# Tuning a minibinder against Mythimna OBP2

Target, OBP2 from Mythimna: MSDFTCIILCALVMSISRVDAGVPLGLGDINAILLDCANKNKVTNDQLRAVVKSQDTTNVNPCFFACLFKKSRFLNGKGDLDVNAGLAYVKQVMPNRPEIAMVENVVKKCESVKNVPVKDGAAGCERAALVVACLVEQKKTLKPK

Starting 63-residue minibinder: SGELLLELIEEIVKNAVEDGDKGSFAAIFAYFIFEQAAKNSPLTEKEKKYEKEIKRLYKILQQ

Backbone model:
């Protein structure tokens, strides 16, 4: 039920890893990235637990997702959605993984979000909210079971 | 430490087991993150408890 929301969190954290430089991130490093985005955007640990359990992202500050999308290169510094940059980064971190094809399919179906007008510019929080909403909607139509 | 991240990963994998979802993308991807990160980190005693349960749940999911 929460698969795509949790996938985005996990994929974003994984996409921040620059392990191809020979300095792999440990468990504490990845946790620190997650908490950095949460703390900066007033998302509590209990809200993170609730997202995993309830699959309801609407009570989470969308700037949290924007922070993660920027770290994974799916959003650039101008707040623009760049699916190709994000996918290139994921492929660099997870070469030859079949999971990448599923990520690519889902994010490409949501690429049109880049054309929707938003008002917060480089902050990217409104764009991130639109991306999350699109990804959640794709889960409803793509559940393979 | 990585305690929160492991807690979230455990819950994701547990949800997939409870749903009988062997193809759960969230569970497969969360386990991949766990596996890579745990390989590169010494684990605290609390983290070892999460590691044990995550591995157990994922084995159940894979059967």

The binder's first helix lies along target L27, I30, N31, L35, N45, L48, R49 and V52. Its second helix reaches target M94, R97, E99 and M102 at one end and P24 and L27 at the other. All structures and binding effects here are computed, not measured.

## G2I, L8T, A26Y

Binder L8 sits against target L48, R49 and V52, while G2 grazes target L27 and N31, and A26 grazes C6. As a result of these changes, predicted affinity drops sharply. No reliable binding mode emerges, so there are no contacts to explain why. The start remains the running best.

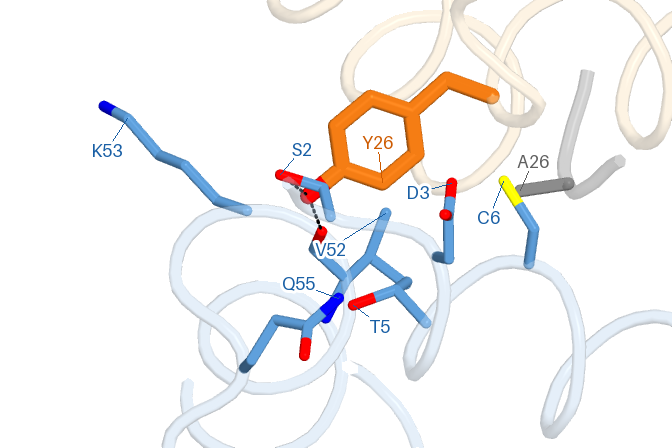
A26Y near target T5 and C6, with the old side chain gray, the new one orange and target residues blue. Each close-up shows one of several predicted models, with close polar atoms joined by dashes; the text counts only contacts that most of the models share.

## L4Y, I12W, F25Q

L4 contacts target L35 and N45, I12 brushes V52, and F25 covers E99, M102 and V103. For this variant, we'd expect weaker binding than the running best's. Y4 adds target L34, L48 and R49, and W12 adds L9, but Q25 gives up E99 and V103, and binder S41 loses its hydrogen bond to target L27. Reaching further doesn't guarantee a better fit.

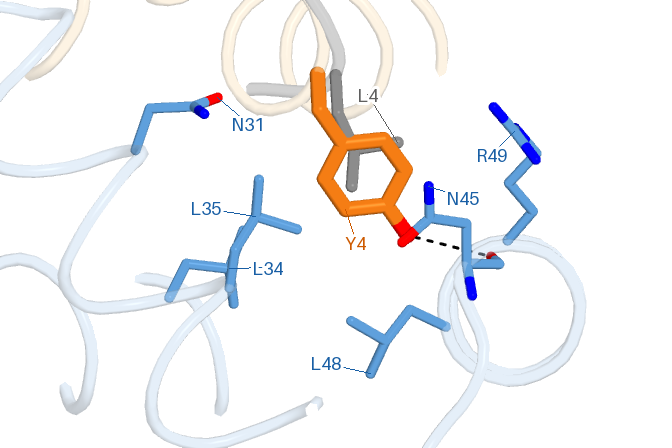
L4Y among target L34, L35, N45, L48 and R49.

## E7R, F25T, E47D

E7 forms a salt bridge with target R49, F25 lies on the M102 patch, and E47 touches L27. Following these changes, modelled binding is greatly reduced. R7 puts a positive charge beside target R49, and T25 keeps only M102, while D47 still meets L27. Repulsion may contribute, though nothing isolates it.

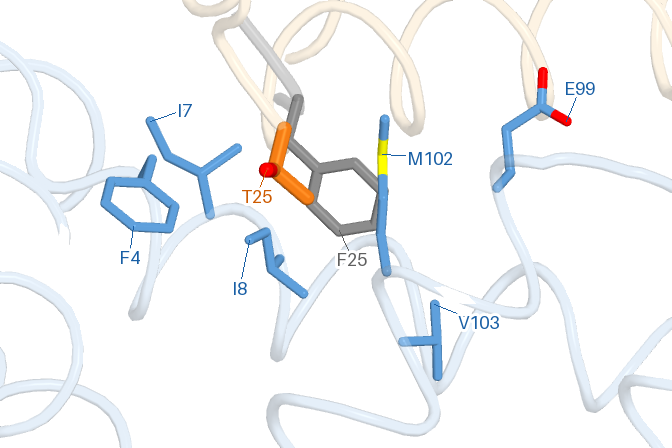
F25T near target E99, M102 and V103.

## L5H, L8D, F25M

L5 rests on target L27, I30 and N31, L8 on L48, R49 and V52, and F25 on the M102 patch. As a result of the changes, computed affinity falls steeply. The complex can't be modelled with confidence. Swapping interface leucines for polar or charged residues plausibly costs hydrophobic burial.

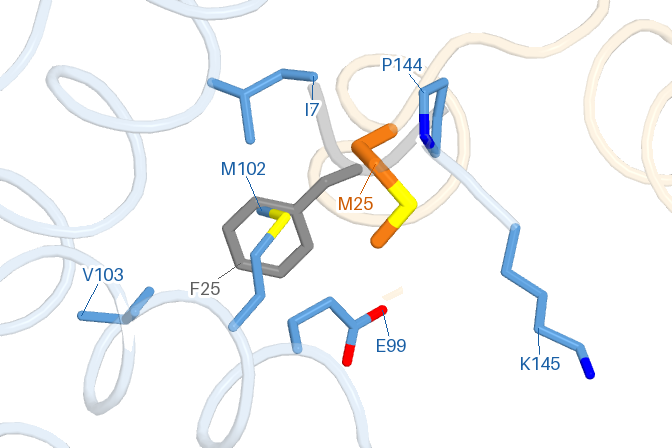
F25M near target E99, M102 and V103.

## L4I, E11I, F25P

L4 meets target L35 and N45, E11 meets V52, and F25 meets E99, M102 and V103. For this variant, we'd expect stronger binding, so it becomes the running best.

I4 keeps the same partners and P25 keeps only M102. I11 spans target R49, V52 and K53, probably suiting both the valine and the nonpolar stems of its charged neighbors. Binder N15 gains a hydrogen bond to target K53's backbone, while binder A26 and I33 reach target S2 and L9. The changes share the credit.

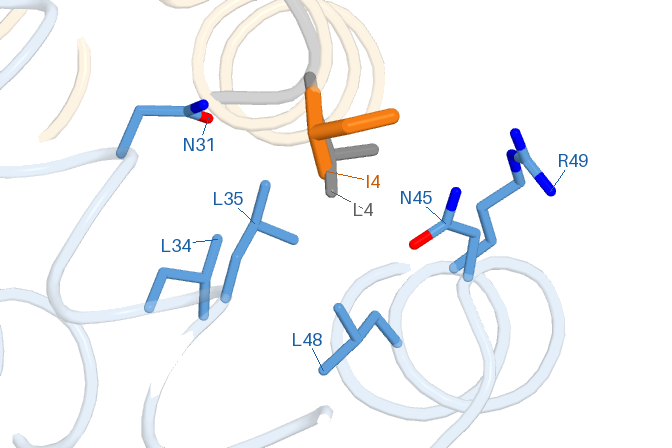
L4I near target L35 and N45.

## I4V, A30F

I4 contacts target L35 and N45, and A30 just reaches L9. Following these changes, predicted binding is reduced. The shorter V4 loses N45, and F30 finds target I8. Binder L5 and I12 let go of target L27 and L9, suggesting the first helix sits less snugly.

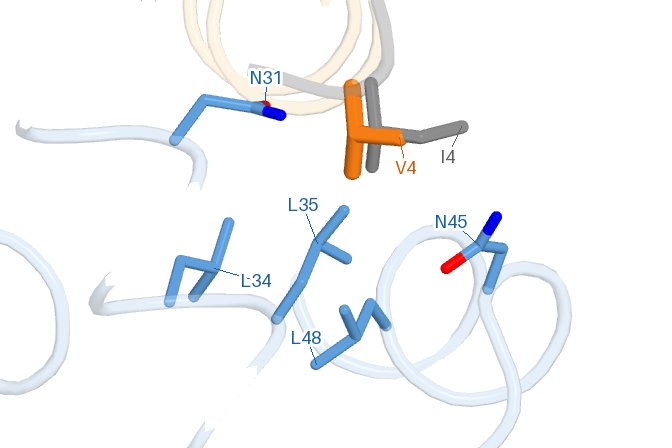
I4V near target N31, L35 and N45.

## G2K, L8M, E47L

L8 lies on target L48, R49 and V52, while G2 and E47 skim L27. As a result of the changes, predicted affinity decreases greatly. The binder shifts: M8 trades target R49 for L9 and L34, and L47 has no lasting partner. Methionine is still hydrophobic, so shape may matter here, though the other changes could be responsible.

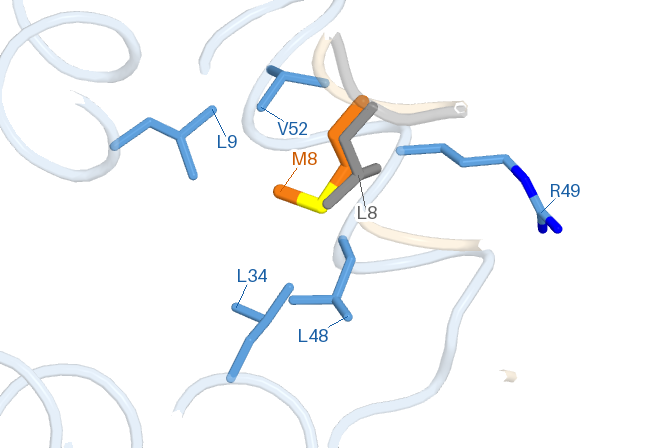
L8M among target L9, L34, L48, R49 and V52.

## P25V, F32G, A37I

P25 touches target M102, F32 touches R97, and A37 touches L27. For this variant, we'd expect binding on par with the running best, which stays. V25 keeps M102, I37 adds target I30, and G32 makes only glancing contact. A new salt bridge from binder E35 to target R97 may offset the lost ring.

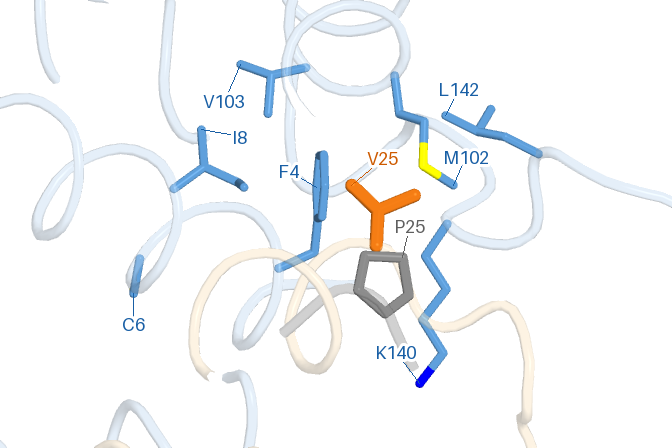
P25V near target C6, M102 and V103.

## I11E, F29I, S41N

I11 spans target R49, V52 and K53, F29 fits against C6, L9, C10 and M94, and S41 hydrogen-bonds to L27's backbone. Following these changes, modelled binding is reduced. E11 loses R49, I29 keeps only L9, and N41 trades its hydrogen bond for contact with target G26. Thinner hydrophobic coverage is a likely cause.

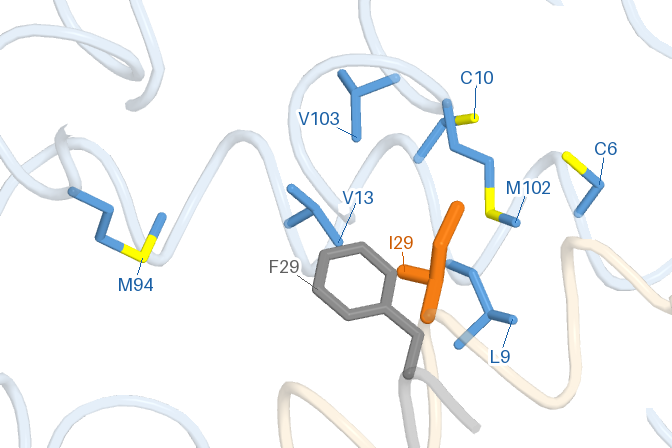
F29I near target C6, L9, C10 and M94.

## P25F, F29V

P25 sits on target M102, and F29 on C6, L9, C10 and M94. As a result of these changes, computed affinity decreases. F25 adds target V103 and V106, but V29 has no persistent contact, and binder I12 leaves target T5 and L9. Valine is probably too short for position 29.

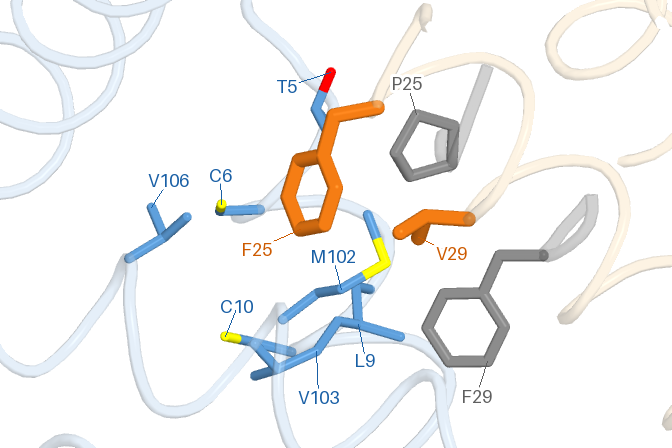
F29V and P25F near target C6, L9, M102 and V106.

## I12V, A26H, A37E

I12 bridges target T5, L9 and V52, A26 nestles against S2 and T5, and A37 meets L27. For this variant, we'd expect much weaker binding. V12 loses V52, H26 moves toward target C6, and E37 hydrogen-bonds to L27's backbone. Burying that carboxylate beside target L27 and I30 may be costly, as may crowding at 26.

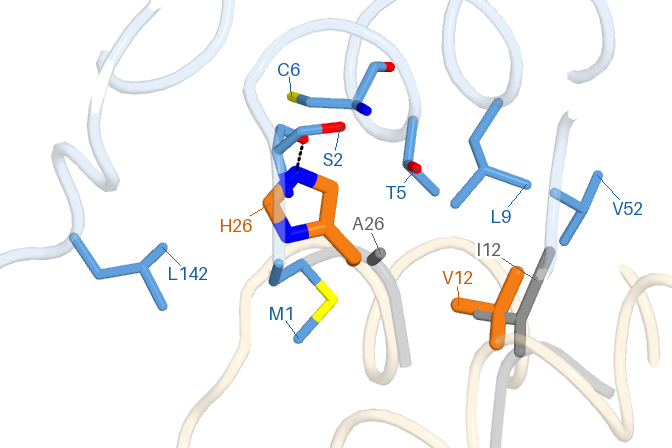
A26H and I12V near target S2, T5, C6, L9 and V52.

## I28N, Q62K

I28 grazes target E99, and Q62, on the third helix, has no regular partner. Following these changes, predicted binding is enhanced, and this becomes the running best. N28 only brushes target R97 and E99, and K62 stays clear, so direct contacts don't explain the gain. Binder P25 and F29 newly reach target C6 and V13, hinting that the second helix settles better.

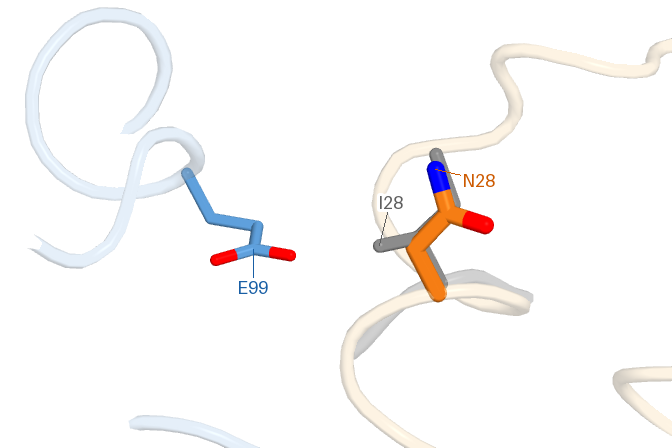
I28N near target E99.

## E3Q, Q36M

E3 skims target N31, and Q36 leans on L25. As a result of the changes, predicted affinity roughly holds, and the running best stays. Q3 and M36 touch those partners only lightly, so both positions look peripheral.

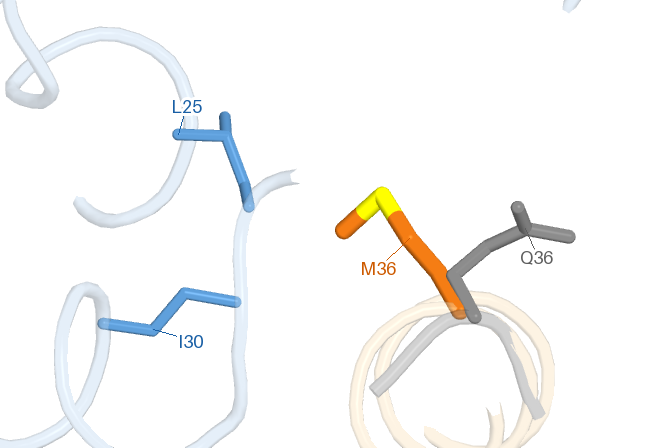
Q36M near target L25 and I30.

## I4V, L8R, N40R

I4 contacts target L35 and N45, L8 contacts L48, R49 and V52, and N40 contacts P24. For this variant, we'd expect far weaker binding. No dependable placement is found. Arginine at 8 would plausibly suit neither the hydrophobic surface nor the charge of target R49.

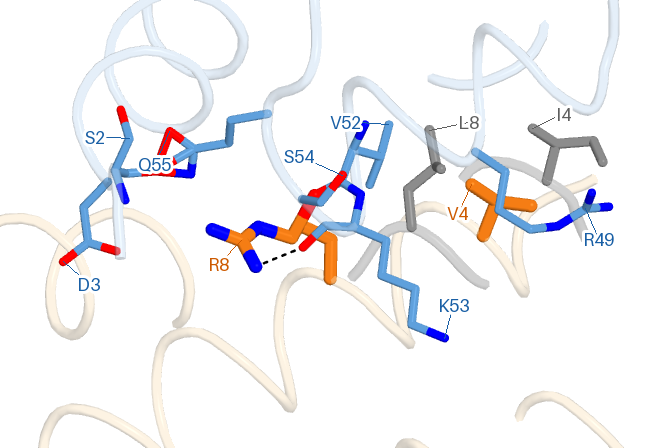
L8R and I4V, with target R49, V52 and K53.

## I4N, S24L, P25F

I4 meets target L35 and N45, S24 grazes S2, and P25 meets C6 and M102. Following these changes, modelled binding is reduced. N4 hydrogen-bonds to N45, L24 finds no stable partner, and F25 swaps C6 for E99. Binder A26 also loses target C6, so the ring may be easing the helix away.

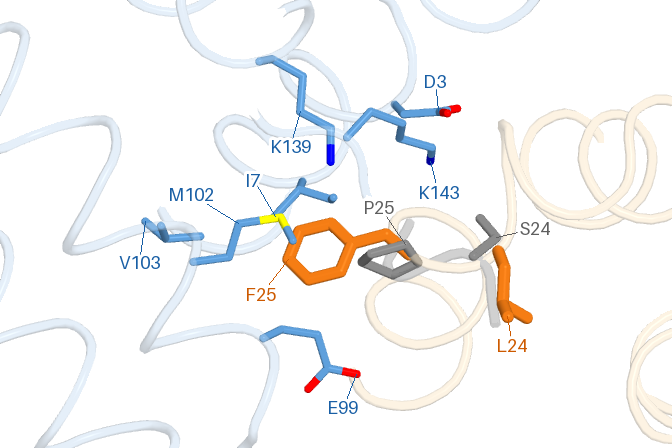
P25F and S24L near target D3, E99 and M102.

## E7K, F29L, L43M

E7 pairs with target R49, F29 covers C6, L9, C10, V13, M94 and E99, and L43 brushes L27. As a result of the changes, computed affinity is about level, and the running best stays. K7 touches R49 without a salt bridge, L29 keeps C10, M94 and E99, and M43 settles onto L27. The salt bridge therefore seems dispensable here, and leucine may retain enough reach at 29.

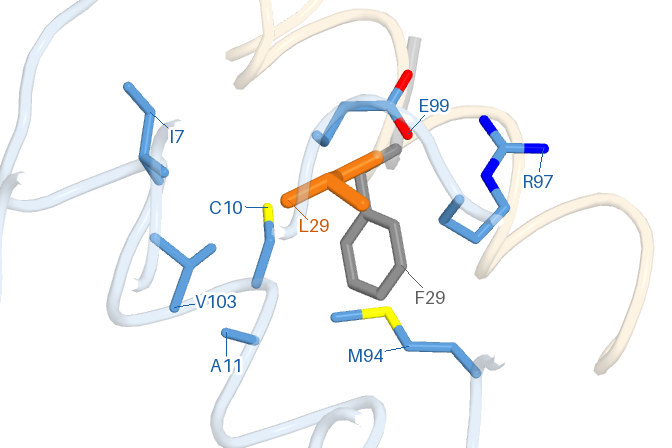
F29L near target C10, M94 and E99.

## The best design

The overall best carries L4I, E11I, F25P, I28N and Q62K. It has a confidently modelled interface and is predicted to bind more strongly than the start.

Final sequence: SGEILLELIEIIVKNAVEDGDKGSPAANFAYFIFEQAAKNSPLTEKEKKYEKEIKRLYKILKQ

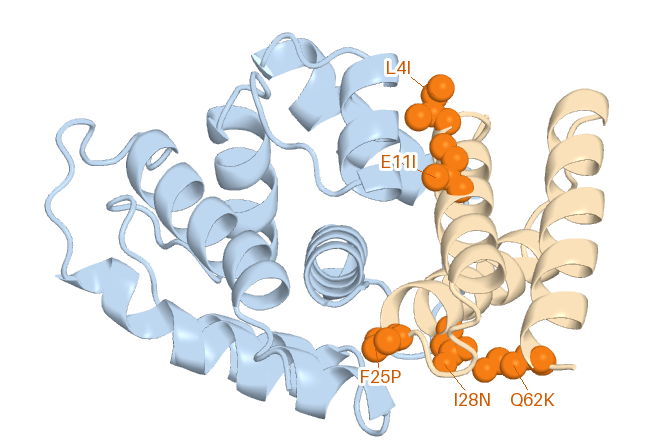
The final complex, target pale blue and binder pale orange, with changed side chains as orange spheres.

## What this target wants

Every variant combines changes, so these preferences are inferred. On the first helix, the predictions favor an aliphatic face: I4 against target L35, L5 against L27 and I30, L8 against L48 and V52, I11 across R49 to K53, and I12 between L9 and V52. Binder N15 adds hydrogen bonds to the target backbone. Every variant replacing L8 does far worse in the models.

On the second helix, they favor a compact residue at 25 (proline or valine) beside target M102, alanine at 26, phenylalanine or leucine at 29 toward target C10 and M94, and a nonpolar residue at 37 against L27. Binder positions 3, 32 and 36 look tolerant.

The predictions argue against charge at 8 or 37, bulk at 26, valine or isoleucine at 29, and picking a side chain just because it touches more of the target.